# Side-chain choices in a minibinder against a STAS domain

The target, a STAS domain-containing protein from Alteromonadaceae, presents a mixed surface: helices with exposed hydrophobic side chains lie beside loops rich in polar and charged groups. A binder has to cover the nonpolar patches while compensating any polar group that it strips of water.

Target sequence: MSLFEINDKGNVIVHGQLDRDTLSKNFWETLSNGERSVLQQNKRCCVDLSDVERADSAGLAWLINAVRDAEQNGVSIVLNKMPEKLKKLAKISNADSFLPVE

Starting minibinder, 86 residues: NWEVERAVEENVREIERVLRRNPGLSEEERAEVVRAEALMLINQVKREGLLDKEGLRRLAREVKREYERRFGVRLRGFEEVVERSL

The predicted pose of the binder on its target:
């Protein structure tokens, strides 16, 4: 069972849960070299969160780290369909500025 | 490490500010806020290369202990999340 999949165009769909019980490796560390090269060539990556049902503060931190790691590697992440629970937690924690949400 | 100590101090001040501005949070919400901020601190220290893996494990243990005491919360799963991210 994989947490997310990446398609041929470099778009990411998150299928797993973003909570402290499910998460493991950080986003960028999970990618193959080929996948990193696709994202770096595109310079932009849309991450679809519409399938995420469970999320907590570990999930929030995972997303922030994914955005930061990608940026360090020349890739701008945009988060789509972020769960309201995560948006609220980000706002309360003053972390929403780290999350490029559409 | 001097930079790590400063980062921790800044993180504690941020947590204090957030909790002061949001006095109506439930116990679970308080714990979530503190865990989010603590994980962001660990990720910052890792990203800046300030500590190796063993140092990050030690920092996570110290942060868990101190933040639970200081903020009156339980940081369930904190050390496990950090370990899995190393």
């Amino acid at each position: 069972m994989s947490l997310f999949e990446i398609n041929d165009k470099g778009n990411v769909i998150v299928h797993g849960q973003l909570d402290r019980d499910t998460l493991s490796k950080n986003f960028w560390e999970t990618l193959s070299n080929g996948e990193r090269s696709v994202l770096q060539q595109n310079k932009r990556c849309c991450v679809d969160l519409s399938d995420v049902e469970r999320a907590d503060s570990a999930g929030l931190a995972w997303l922030i780290n994914a955005v930061r790691d990608a940026e360090q590697n020349g890739v701008s992440i945009v988060l789509n369909k972020m769960p309201e629970k995560l948006k609220k937690l980000a706002k309360i924690s003053n972390a929403d500025s780290f999350l490029p949400v559409e | 490490n001097w930079e790590v100590e400063r980062a921790v101090e800044e993180n504690v001040r941020e947590i204090e500010r957030v909790l002061r501005r949001n006095p109506g949070l439930s116990e679970e919400e308080r714990a979530e806020v503190v865990r989010a901020e603590a994980l962001m601190l660990i990720n910052q220290v890792k990203r800046e290369g300030l500590l190796d893996k063993e140092g990050l494990r030690r920092l996570a243990r110290e942060v868990k202990r101190e933040y639970e005491r200081r903020f009156g919360v339980r940081l369930r799963g904190f050390e496990e999340v950090v370990e899995r991210s190393l």

All structures and binding outcomes here come from prediction, not from measurement. Each candidate carries one replacement in the binder and is compared with the template, meaning the best design so far.

## 1. V33S

Binder V33, on helix 2, only grazes target L89, I92 and S93. The V33S variant is predicted to gain affinity and becomes the template. Serine stays in marginal contact with target I92 and S93, while the backbone of binder E32 gains a hydrogen bond to target S57. A smaller side chain may let the helix settle closer.

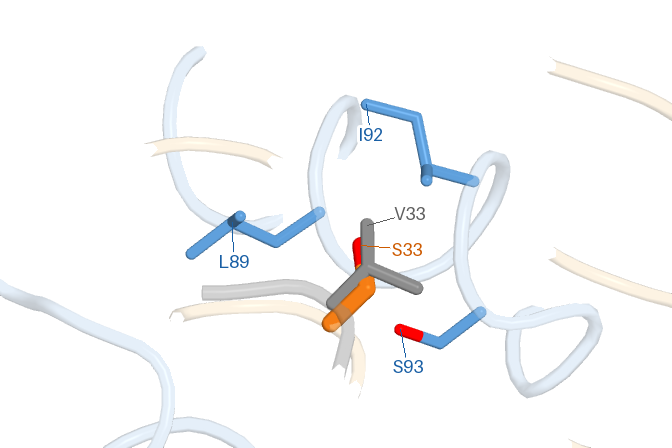
V33S, with the old side chain gray, the new one orange, and target L89, I92 and S93 blue. Each close-up shows one of several predicted models, with close polar atoms joined by dashes; the description keeps to bonds found in a majority of the models.

## 2. R35Q

Binder R35, on helix 2, forms a salt bridge with target D56 and a hydrogen bond with target S57, but lies against the target's positive R20. With R35Q, affinity will probably stay put, and the template stands. Glutamine simply rests against target S57. Losing an attraction and a repulsion together may leave the balance unchanged.

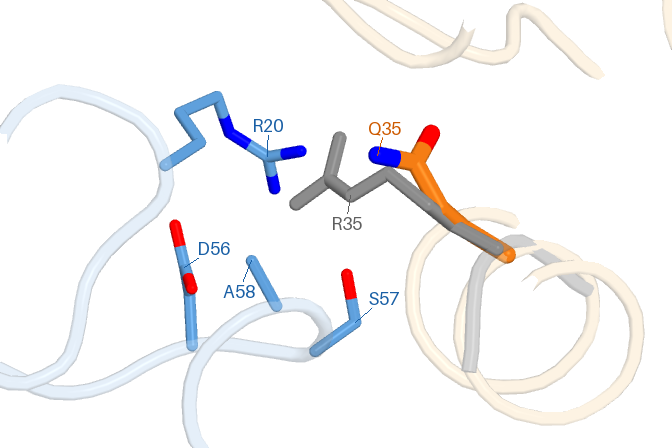
R35Q beside target R20, D56, S57 and A58.

## 3. E29R

Binder E29, on helix 2, pairs with target K88 in a salt bridge. The E29R form is predicted to grip far less tightly and is dropped. No reliable bound arrangement emerges, so new contacts cannot be described. Placing a positive charge opposite lysine plausibly turns attraction into repulsion.

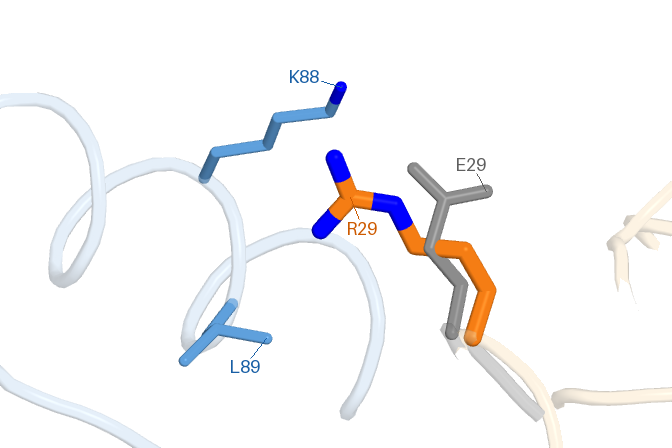
E29R laid onto the template's pose, with target K88 and L89.

## 4. E32Q

Binder E32, on helix 2, hydrogen-bonds to the side chain and backbone of target S57 and pairs with target R20, close to the target's acidic D56. Our model suggests that E32Q greatly hinders recognition. Glutamine keeps the backbone bonds and touches target L89, but loses the salt bridge and the bond to the serine hydroxyl. The site seems to need a carboxylate, which a similarly sized amide imitates poorly.

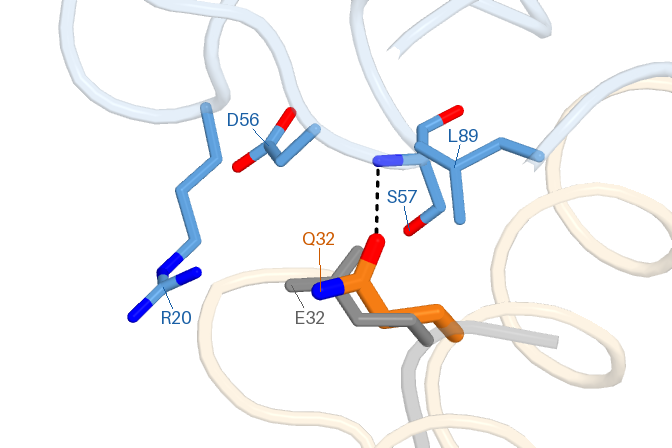
E32Q among target R20, D56, S57 and L89.

## 5. G77R

Binder G77 sits in a loop, just brushing target R20. The G77R variant is expected to lose affinity. Arginine does form a salt bridge with target D21, although binder E32 loses its backbone bond to target S57. Perhaps the loop depends on glycine's conformational freedom, and an added ion pair cannot repay that cost.

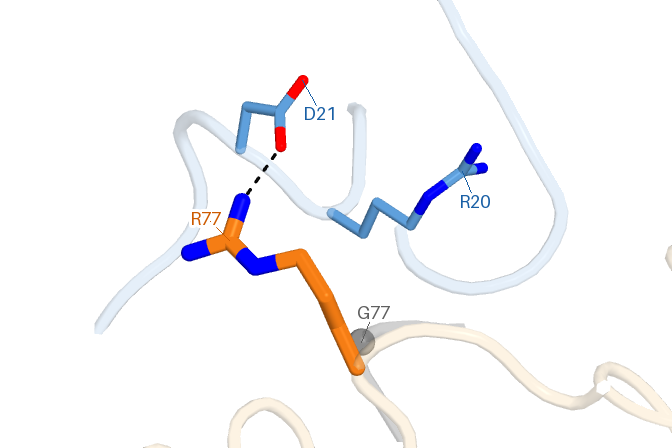
G77R near target R20 and D21.

## 6. N22R

Binder N22, in the loop after helix 1, makes glancing contact with target I92. With N22R, affinity will probably fall sharply. Arginine lies against target I92, while binder V18 shifts from that residue to target N94. The long side chain may disturb the loop's fit, though these contacts hardly explain so large a loss.

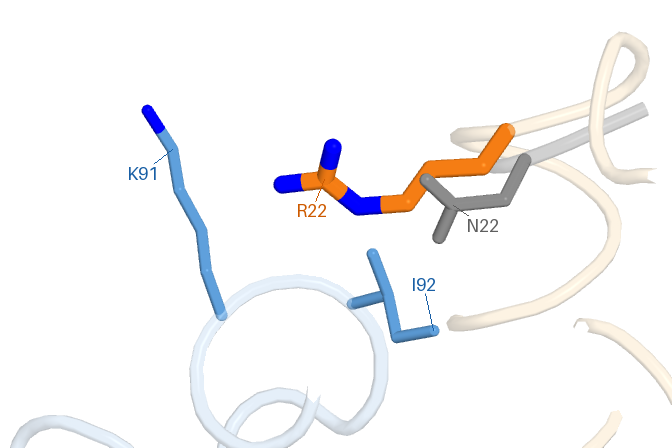
N22R beside target K91 and I92.

## 7. R84M

Binder R84, on helix 4, hydrogen-bonds to the backbone of target R20 and L23 and rests on target S24. The R84M form is modelled as gripping much less tightly. Methionine touches target L23 and S24, but its side chain cannot donate hydrogen bonds. Arginine probably anchors this target loop through its backbone carbonyls.

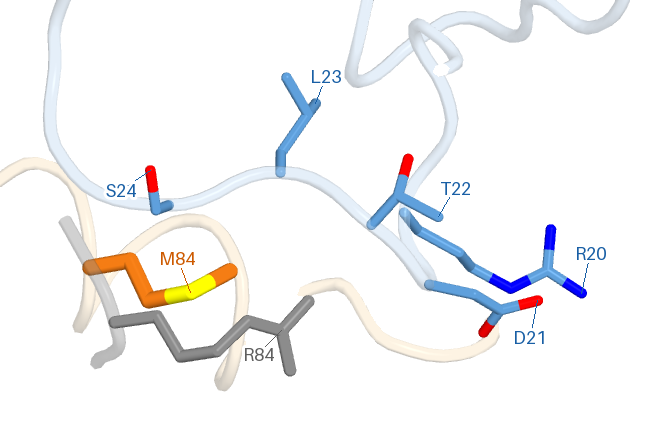
R84M along the target segment from R20 to S24.

## 8. S85Y

Binder S85, on helix 4, sits at the fringe of target S24, K25, N26 and E29. Our model suggests that S85Y severely hinders recognition. Tyrosine meets target N26 and hydrogen-bonds to the backbone of target A58 and W62. Elsewhere, binder E32 loses some contact with target S57, and binder R47 loses its salt bridge to target D69. The rigid ring may wedge helix 2 out of place.

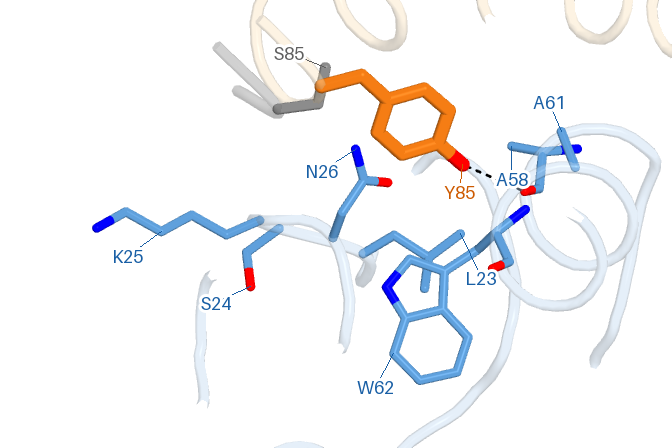
S85Y with nearby target residues, including N26, A58 and W62.

## 9. A36I

Binder A36, on helix 2, rests against target S57. The A36I variant is predicted to lose a great deal of affinity. Isoleucine also reaches target L60 and A61, but polar contacts disappear, including the backbone bond from binder E32 to target S57. Its branch at the beta carbon puts bulk close to the helix, where there may be little room.

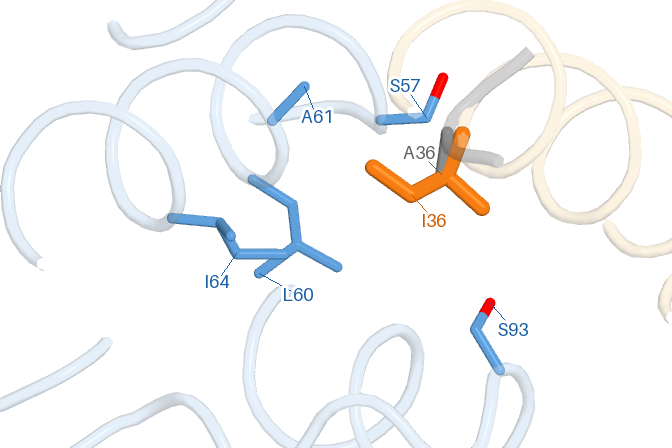
A36I facing target S57, L60, A61, I64 and S93.

## 10. E32N

This replacement shortens and neutralizes binder E32, the partner of target R20 and S57. With E32N, affinity will probably decrease steeply. The variant has no dependable modelled pose. As with glutamine, the missing carboxylate is a likely cause, here compounded by shorter reach.

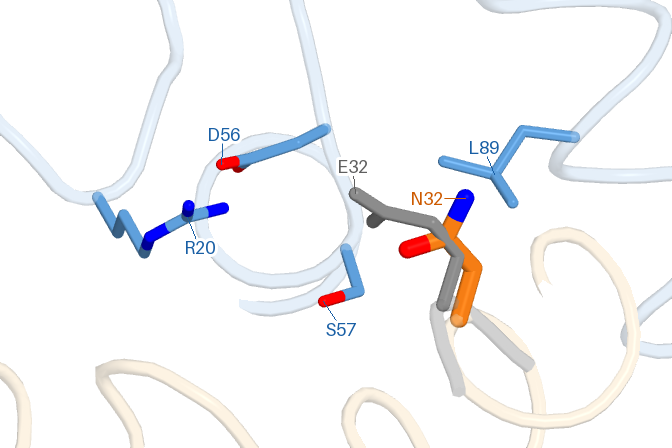
E32N with target R20, D56, S57 and L89.

## 11. R35A

Alanine removes most of binder R35, which contacts target R20, D56 and S57. The R35A form is predicted to grip about as tightly, so the template still carries only V33S. Alanine scarcely reaches the target, while binder R76 gains a salt bridge to target D21. Such adjustments may compensate, or the original arginine may contribute little overall.

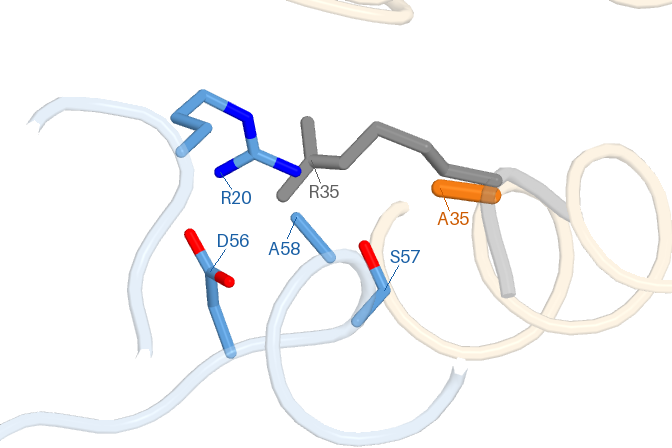
R35A beside target R20, D56, S57 and A58.

## 12. A36L

Binder A36, whose methyl group meets target S57, now becomes leucine. Our model suggests that A36L enhances recognition, and it joins V33S in the template. Leucine nestles against target L60 and A61, and binder N22 gains a hydrogen bond to the backbone of target I92. Binder E14 and E32 lose their links to target N94 and R20, respectively. Leucine branches one carbon farther out than isoleucine, which probably lets it reach the hydrophobic patch without crowding.

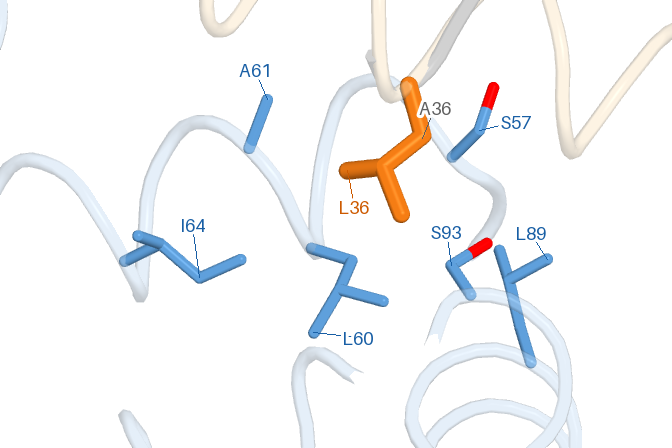
A36L facing target residues including S57, L60 and A61.

## 13. L25Y

Binder L25, a loop residue, leans on target I92. The L25Y variant is expected to lose much of its affinity. Tyrosine keeps that contact and bonds to the same residue's backbone, but binder N22 loses its own bond there, and binder V18 leaves target I92 and S93. The larger ring appears to displace useful neighbors.

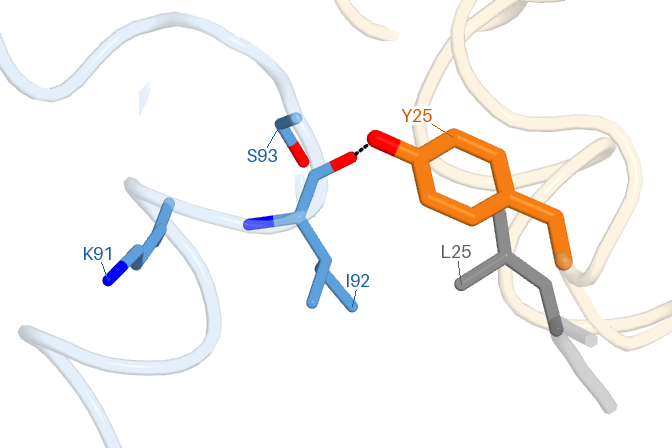
L25Y near target K91, I92 and S93.

## 14. N22V

In the current template, binder N22 hydrogen-bonds to the backbone of target I92. With N22V, affinity will probably decrease. Valine makes no lasting target contact, and new bonds from binder E14 and S33 do not make up the difference. Taken with N22R, this suggests a preference for a compact polar side chain.

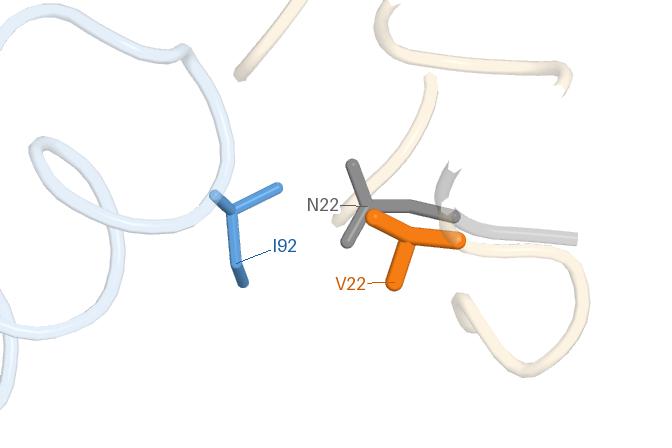
N22V beside target I92.

## 15. E32S

Binder E32 now lacks its salt bridge, but still bonds to target S57 and touches target L89. The E32S form is computed to grip far less tightly. Serine retains only the bond from its own backbone to target S57, and binder R35 parts from target D56. Glutamate's value therefore seems to lie largely in its side-chain bonds to the target serine.

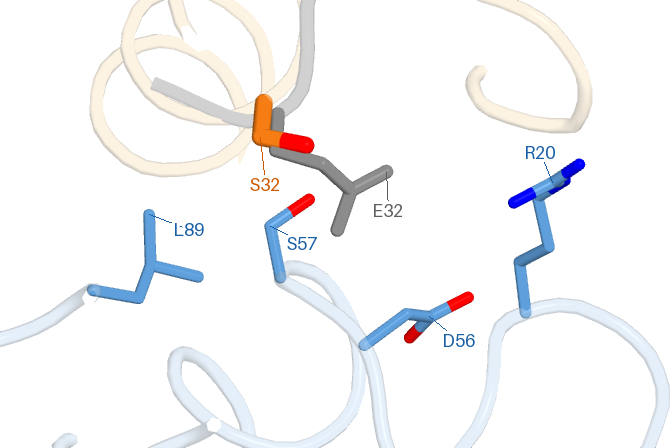
E32S among target R20, D56, S57 and L89.

## 16. R35Q

This replacement returns on the template containing L36, where binder R35 still meets target R20, D56 and S57. Our model suggests that R35Q has little effect on recognition, and it is not kept. Glutamine rests on target S57, while binder E32 regains its salt bridge to target R20. Again, gains and losses appear to cancel.

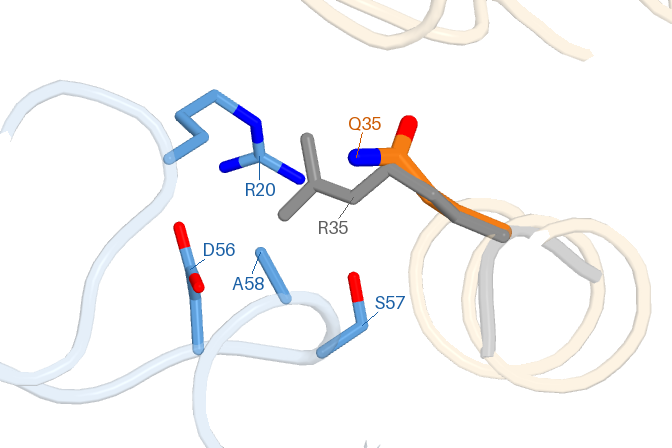
R35Q with target R20, D56, S57 and A58.

## 17. E37W

Binder E37, on helix 2, only skims target S93. The E37W variant is predicted to gain affinity and becomes the template. Tryptophan hydrogen-bonds to the backbone of target S93 and lies against target F98, while binder S33 gains a bond to target S93. An indole probably suits this spot because it combines a hydrogen-bond donor with a broad nonpolar face.

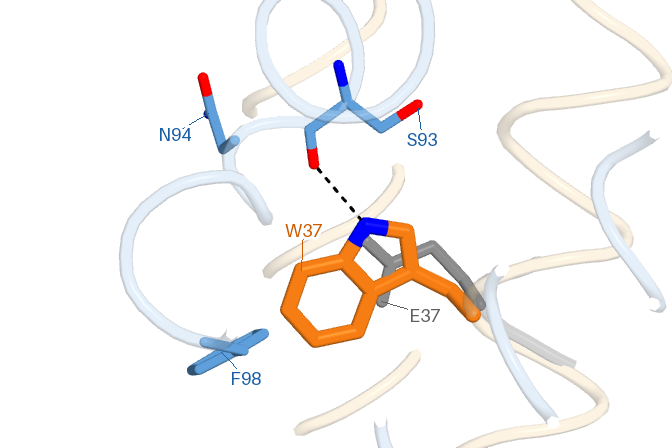
E37W beside target S93, N94 and F98.

## 18. S85Q

Binder S85 is in faint contact with target S24, N26 and E29. With S85Q, affinity will probably hold steady, and serine stays. Glutamine bonds to the backbone of target S24 and touches target N26, but binder V81 and R84 lose some packing. A flexible side chain seems to be accommodated more easily than tyrosine, without net benefit.

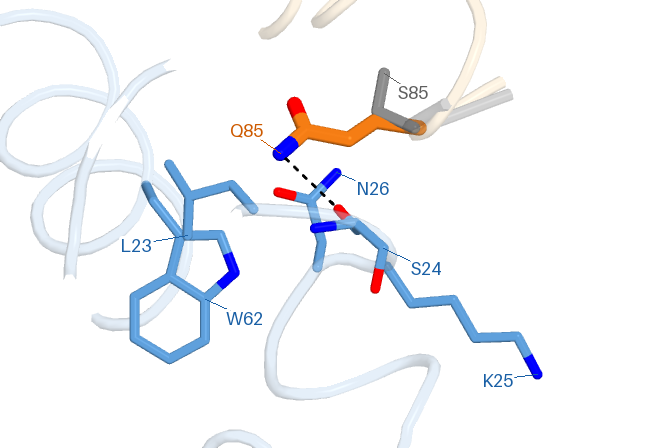
S85Q near target L23, S24, K25, N26 and W62.

## 19. E29W

Binder E29 pairs with target K88 and now also touches target I92. The E29W form is predicted to grip about as tightly, leaving the template unchanged. Tryptophan spreads across target K88, L89 and I92, so packing may substitute for the salt bridge. The predicted loss with E29R then probably reflects the added positive charge more than the missing acid.

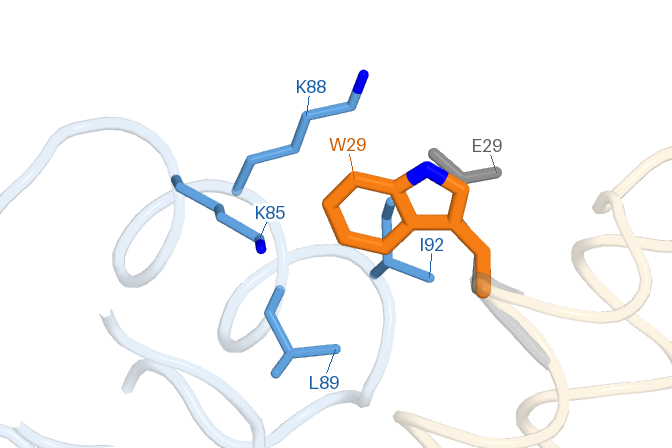
E29W against target K85, K88, L89 and I92.

## What this target wants from a binder

The best design is candidate 17, V33S/A36L/E37W. It is predicted to bind far better than the start, with a confidently modelled interface.

Final sequence: NWEVERAVEENVREIERVLRRNPGLSEEERAESVRLWALMLINQVKREGLLDKEGLRRLAREVKREYERRFGVRLRGFEEVVERSL

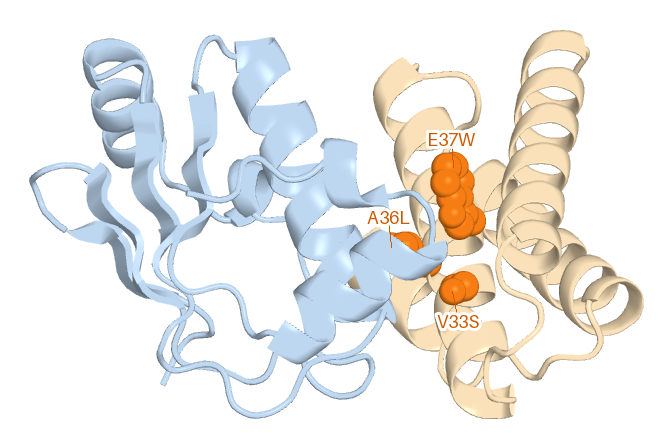
The final complex, with the target pale blue, the binder pale orange, and side chains that differ from the start as orange spheres.

The predictions favor an interface carried by binder helix 2: glutamate at 32 to bond with target S57, a small serine at 33, leucine at 36 against target L60 and A61, and tryptophan at 37 beside target S93 and F98. Binder L39, M40, N43, K46 and R47 extend this face, although no candidate varies them.

On the flanks, the predictions favor binder N22 and R84, which hydrogen-bond to the target's backbone, along with binder L25 against target I92 and glycine at binder position 77. Other binder positions are more forgiving: 35 accepts glutamine or alanine, 29 accepts tryptophan, and 85 accepts glutamine.

In the binder, they disfavor a positive charge at 29, loss of the carboxylate at 32, beta-branched isoleucine at 36, and tyrosine at 25 or 85. Several of these candidates add contacts while losing predicted affinity, so each new contact has to be weighed against what it disturbs.